# Reviewing a nanobody interface with glutaredoxin

A loop cysteine, the first of a closely spaced pair, was the most distinctive residue at the site on this target, a glutaredoxin from the Terrabacteria group. All structures and binding outcomes here were computed by a model, not measured.

Target sequence: MQPHTEEIFVHHQCPHCAGVIEQFKSDHDRFGDAVLLDITDIRNLKTFLEYRDSLAGYKEIVEQGKIGVPSKVIGGTTVEFFDEV

Starting nanobody: EVQLVESGGRLVRTGGSLRLSCAASGSFFEIDFFGWFRQAPGKEREVVALIYWNNRDTWHADFVKGRFTISRDNAKNTVYLQMNSLKPEDTAVYYCAAMVVTPNVFYWGQGTQVTVSS

Backbone model:
Amino acid sequence: MQPHTEEIFVHHQCPHCAGVIEQFKSDHDRFGDAVLLDITDIRNLKTFLEYRDSLAGYKEIVEQGKIGVPSKVIGGTTVEFFDEV
Amino acid sequence: EVQLVESGGRLVRTGGSLRLSCAASGSFFEIDFFGWFRQAPGKEREVVALIYWNNRDTWHADFVKGRFTISRDNAKNTVYLQMNSLKPEDTAVYYCAAMVVTPNVFYWGQGTQVTVSS
Repeated sequence: MQPHTEEIFVHHQCPHCAGVIEQFKSDHDRFGDAVLLDITDIRNLKTFLEYRDSLAGYKEIVEQGKIGVPSKVIGGTTVEFFDEV
Repeated sequence: EVQLVESGGRLVRTGGSLRLSCAASGSFFEIDFFGWFRQAPGKEREVVALIYWNNRDTWHADFVKGRFTISRDNAKNTVYLQMNSLKPEDTAVYYCAAMVVTPNVFYWGQGTQVTVSS
């Protein structure tokens, strides 16, 4: 994992993720070098689940039984969530 | 709501084989993937195998690769874990999990105990 890499995990059938995906496509400059990783690809799913079980920022999501997308992992350590509209 | 029911866990000898089943039932569900997880006493939960429902793409953890196989039955909403060459370190409660697209929830089964004796 490269430091400073921002990984945005989404599922293209998730309604909240649809908004994030659209923003990523239409206003890509605001996302910088972030990568969009759709968890319908099993390699992205594996990576997401490993973060989901290990990173403190996902602890509440896991305890609540929620999936945790859309979300962003920064530098493999810090988790941020997107506001719902 | 979706209910997951695991079955098939039991005591087996080292080198033995076992097949776990996970059946999903309930109303208004579209399952995106199934997974098998396990947790031994005093250990953290770990992902064992994953399968996407629609395209049957699969993934297996390195510690079980070549020994365990996740599969689905074309019968409805059932997934299996074939466990071969069992070792005492495979002793754990095995949990089935499913991700449901709406409302974006992970569901967990109650767990089934697998015990591998020396």

Numbering is sequential along each chain and follows no antibody scheme. Each step edited the running best, and edits were carried forward only where stated.

## The hydrophobic patch and CDR3

In step 1, from what the model said, Phe33Met+Phe106Ser likely diminished binding. Binder Phe33 in CDR1 had rested on target Leu45 and Leu49, and Phe106 in CDR3 on target Leu49, Arg52 and Ile67. The variant could not be placed reliably. Losing the rings probably left this greasy patch poorly covered, though neither edit could be blamed alone.

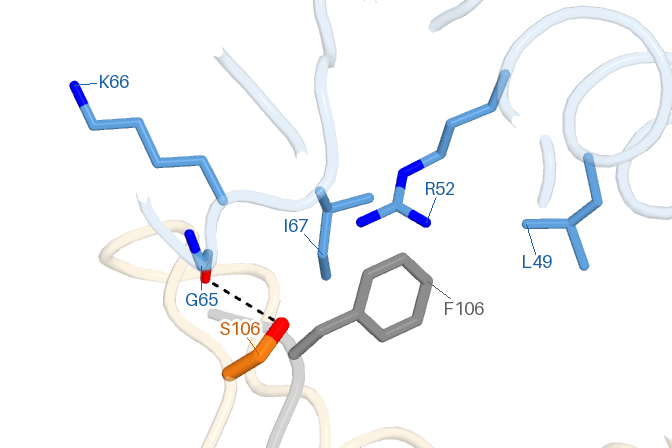
Phe106Ser beside target Leu49, Arg52 and Ile67, with the old side chain gray, the new one orange and target residues blue. Throughout, dashed lines are the polar contacts of just the one model drawn; the description keeps to bonds found in a majority of the models.

In step 2, Asn104Asp boosted predicted binding and was carried forward. This CDR3 residue still lay against target Ile67 and now hydrogen-bonded to its backbone, while binder Val101 gained contact with target Cys14. A carboxylate is a good acceptor for a backbone NH, which plausibly explained the gain.

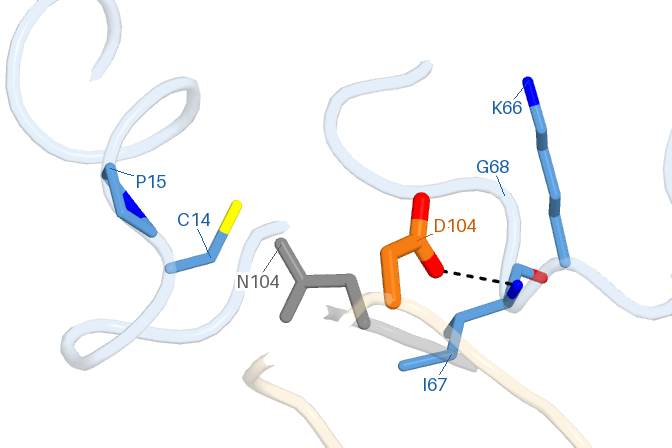
Asn104Asp beside target Cys14, Pro15 and Ile67.

Had step 3's Val105Ala gone ahead, the running best would have been roughly matched in predicted binding. Either side chain at this CDR3 position only grazed target Gly65 and Ile67, so there was apparently little to lose.

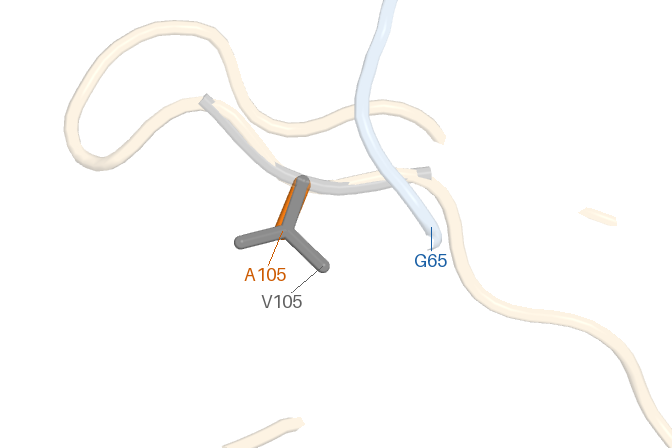
Val105Ala beside target Gly65.

Step 4 assessed Asp104Ala, and the computed verdict was detrimental. Alanine still touched target Ile67 but lost the hydrogen bond to its backbone, supporting the idea that aspartate's polar tip mattered.

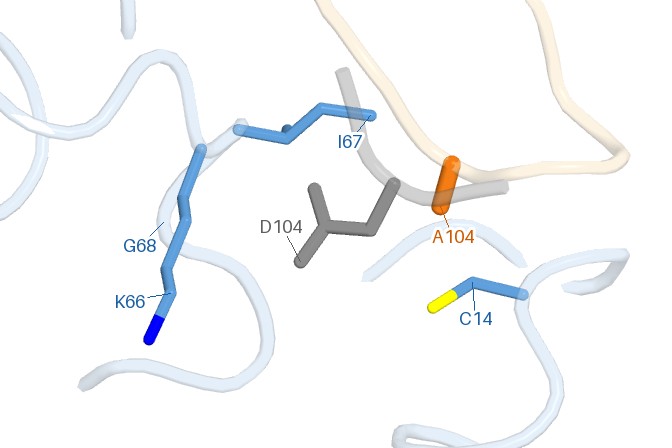
Asp104Ala beside target Cys14, Lys66 and Ile67.

According to the model, Asp104Tyr in step 5 likely diminished binding greatly. Tyrosine spread across target His11, Gln13, Cys14 and Ile67, hydrogen-bonding to the backbone of Gln13 instead of Ile67. Binder Asp32 and Val101 lost their packing against target His11, and binder Met99 left target Ile39. The bulky ring seemed to disturb its neighbours as well as sacrificing aspartate's bond.

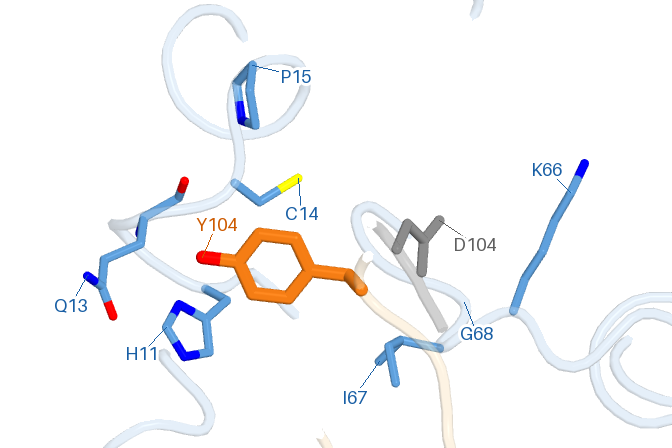
Asp104Tyr beside target His11, Gln13, Cys14 and Ile67.

## The helical face and its flanking loops

In step 6, Tyr52Phe reduced predicted binding. Binder Tyr52 in CDR2 had hydrogen-bonded to the backbone of target Ile39 and Thr40. Phenylalanine kept the packing against target Thr40, Ile42 and Leu45 and added Asp41, so the missing hydroxyl was the likely cost.

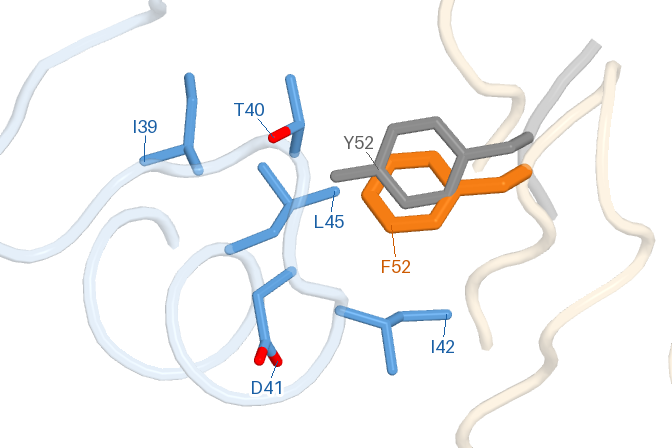
Tyr52Phe beside target Ile39, Thr40, Ile42 and Leu45.

Set against step 7's Leu50Ile, the running best was predicted to be much the better binder. Binder Leu50 in CDR2 had nestled among target Ile42, Leu45, Lys46 and Leu49, whereas the variant had no dependable placement. Isoleucine is similarly hydrophobic but branches nearer the backbone, suggesting that this helical surface was selective about shape.

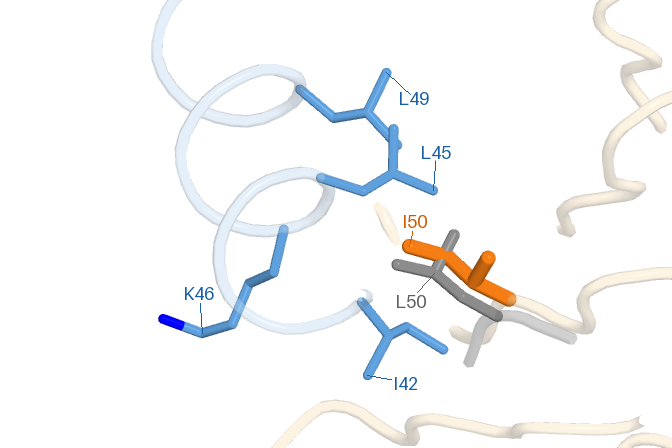
Leu50Ile beside target Ile42, Leu45, Lys46 and Leu49.

For Phe106Ala in step 8, the modelled verdict was detrimental. The main-chain hydrogen bond to target Gly65 survived, but the ring's packing against target Leu49 and Arg52 disappeared. Binder Asp32 also lost target His11, and binder Phe33 lost target Leu49, so the ring may have helped seat the wider interface.

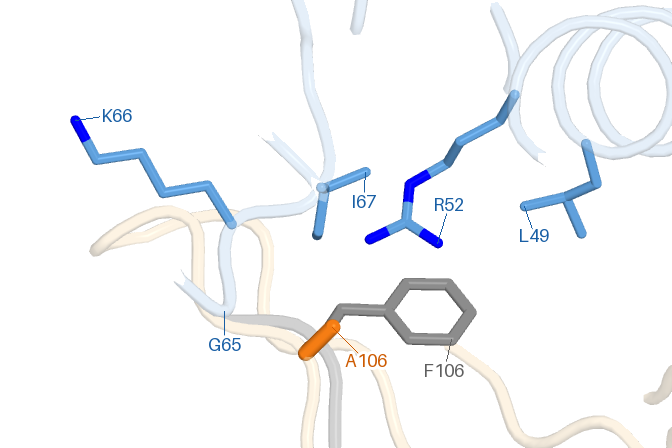
Phe106Ala beside target Leu49, Arg52 and Gly65.

## The loops around target Cys14 and Thr40

In step 9, the model suggested that Val101Ile had essentially no effect on binding. Valine in CDR3 had touched target His11, Gln13 and Cys14, and isoleucine retained His11 and Cys14. The loop appeared to accept a slightly larger hydrophobic group without rewarding it.

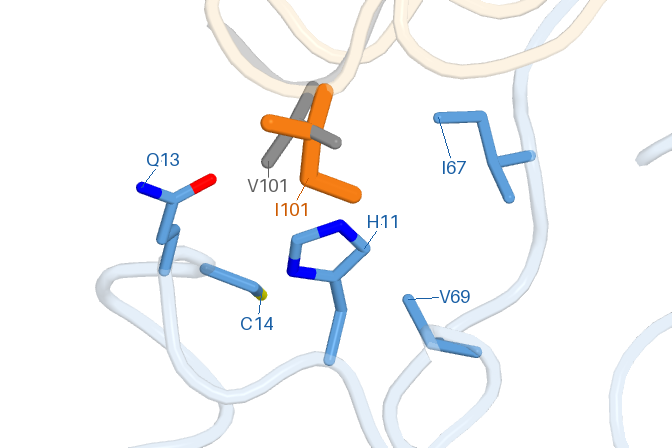
Val101Ile beside target His11, Gln13 and Cys14.

In step 10, Tyr52Asn+Thr102Leu boosted predicted binding, and both edits were carried forward. Binder Asn52 kept a hydrogen bond to the target's Thr40 backbone, giving up the bond to Ile39 and the ring's packing. In CDR3, Leu102 settled against target Pro15, which threonine had only brushed. Leucine suits proline's nonpolar ring, but neither edit's contribution was isolated.

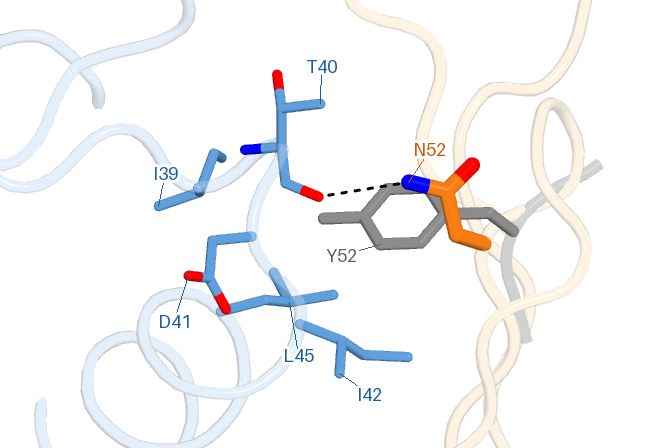
Tyr52Asn beside target Ile39, Thr40, Ile42 and Leu45.

Had step 11's Val101Glu gone ahead, it would have fallen behind the running best in predicted binding. Glutamate kept valine's contacts with target His11 and Cys14 and added Gln13, so the contacts did not explain the decline. Partly burying a charge may have been costly.

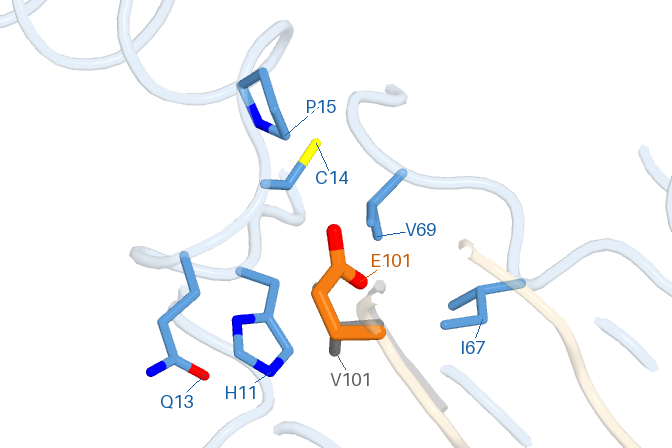
Val101Glu beside target His11, Gln13 and Cys14.

Step 12 assessed Asn52Trp+Val105Ser, and the predicted effect was detrimental. Tryptophan lay against target Thr40 and Leu45 without asparagine's backbone hydrogen bond, while serine, like valine, merely skimmed target Gly65 and Ile67. The lost bond echoed Tyr52Phe, although the pairing left the cause uncertain.

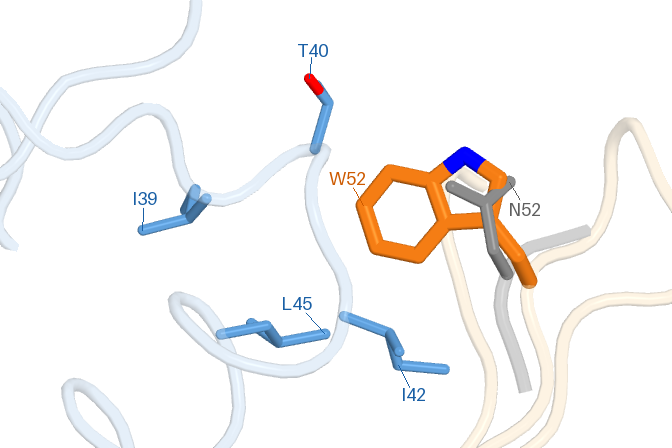
Asn52Trp beside target Ile39, Thr40 and Leu45.

## The CDR2 and CDR3 surfaces

From what the model said, Leu50Glu in step 13 likely weakened binding severely. No trustworthy arrangement of the complex emerged. Leucine had fitted among target Ile42, Leu45, Lys46 and Leu49, a largely nonpolar setting that probably disfavored a carboxylate despite the nearby lysine.

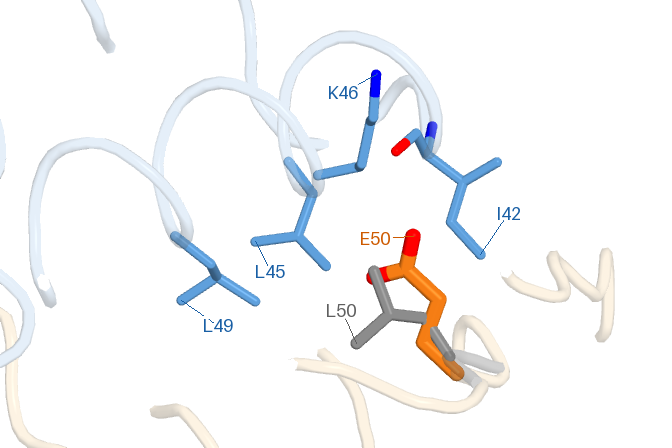
Leu50Glu, laid onto the earlier design's pose, beside target Ile42, Leu45, Lys46 and Leu49.

In step 14, Val101Gln+Phe106Thr sharply reduced predicted binding. Binder Val101 had met target His11 and Cys14, and binder Phe106 had covered target Leu49 and Arg52. With polar residues at both positions, the model could not settle on a complex. This agreed with Val101Glu and Phe106Ala, without showing which edit cost more.

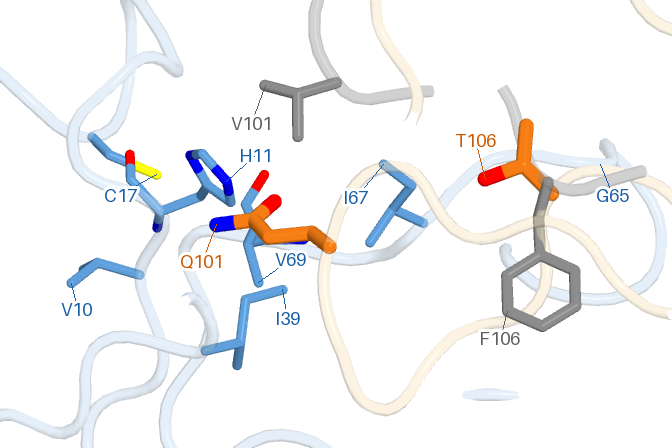
Val101Gln+Phe106Thr, laid onto the earlier design's pose, beside target His11, Ile39, Gly65 and Ile67.

With Trp53Val in step 15, the running best was outperformed in predicted binding, and the edit was carried forward. Neither residue at this CDR2 position touched the target consistently. Elsewhere, binder Phe33 gained target His11, and binder Met99 exchanged target Ile39 for Leu49. Direct contacts offered no explanation, but the smaller side chain may have let nearby loops settle differently.

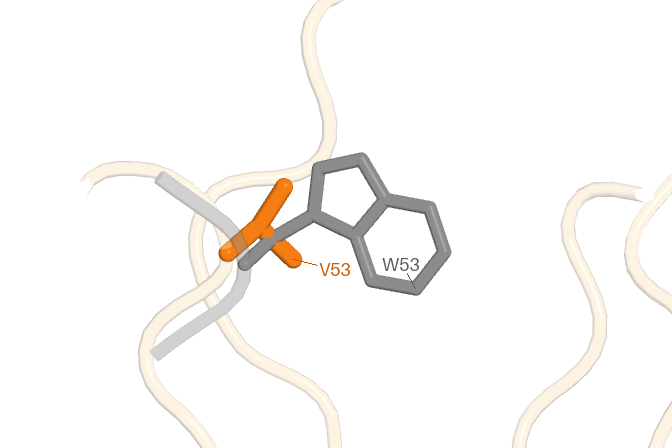
Trp53Val, with no target residue close enough to be drawn.

For Leu50Ile+Val101Tyr in step 16, the computed verdict was strongly detrimental. Binder Ile50 retained target Ile42, Leu45 and Lys46 but missed Leu49. Binder Tyr101 kept target His11 while trading Gln13 and Cys14 for Ile39 and Ile67, and binder Leu102 lost target Pro15. Leu50Ile had already fared badly alone, so tyrosine's share remained unclear.

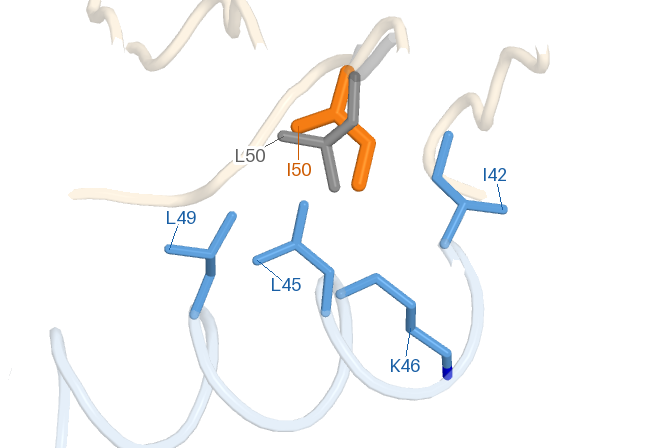
Leu50Ile beside target Ile42, Leu45, Lys46 and Leu49.

In step 17, the model indicated that Val105Ala likely left binding about the same. The position stayed at the fringe of target Gly65 and Ile67. Binder Asp104 gained target Lys66 and binder Phe33 lost target Ile39, with no evident net effect.

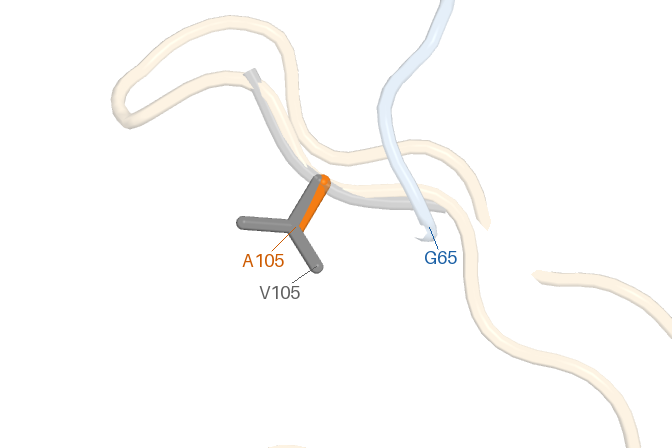
Val105Ala beside target Gly65.

## The whole interface

The overall best design carried Tyr52Asn+Trp53Val+Thr102Leu+Asn104Asp. It was predicted to bind far better than the starting nanobody, and its interface was modelled with confidence.

Final sequence: EVQLVESGGRLVRTGGSLRLSCAASGSFFEIDFFGWFRQAPGKEREVVALINVNNRDTWHADFVKGRFTISRDNAKNTVYLQMNSLKPEDTAVYYCAAMVVLPDVFYWGQGTQVTVSS

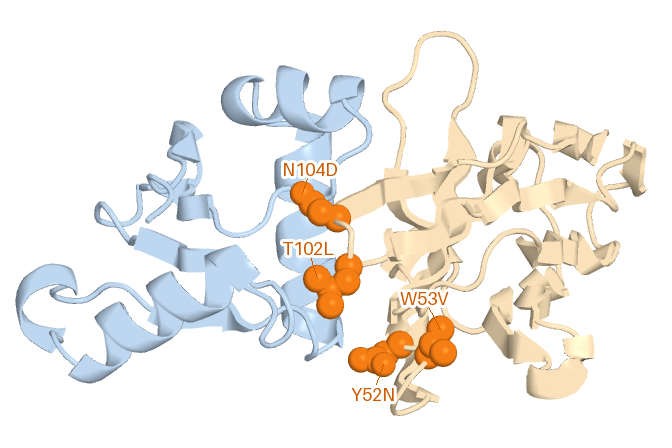
The final complex, with the target pale blue, the binder pale orange and side chains that differ from the start as orange spheres.

On the target's helical face, the predictions favored well-shaped hydrophobic groups: binder Leu50 among target Ile42, Leu45, Lys46 and Leu49, and the binder's Phe106 ring against target Arg52. Binder Phe33, Trp59 and Met99 added packing, and framework Arg45 formed a salt bridge with target Asp53, though none of these was edited alone.

Along the target's loops, they favored side chains that hydrogen-bonded to the backbone, with binder Asp104 reaching target Ile67 and asparagine or tyrosine at binder position 52 reaching target Thr40. Valine or isoleucine suited binder position 101 beside target Cys14, while binder Leu102 on target Pro15 was supported only together with Asn52. Valine was preferred to tryptophan at binder position 53, and position 105 accepted valine or alanine.

The predictions argued against isoleucine or glutamate at binder position 50, small replacements for Phe106, a negative charge at 101, and giving up the hydrogen bonds made from 52 or 104, even for a ring that touched more of the target.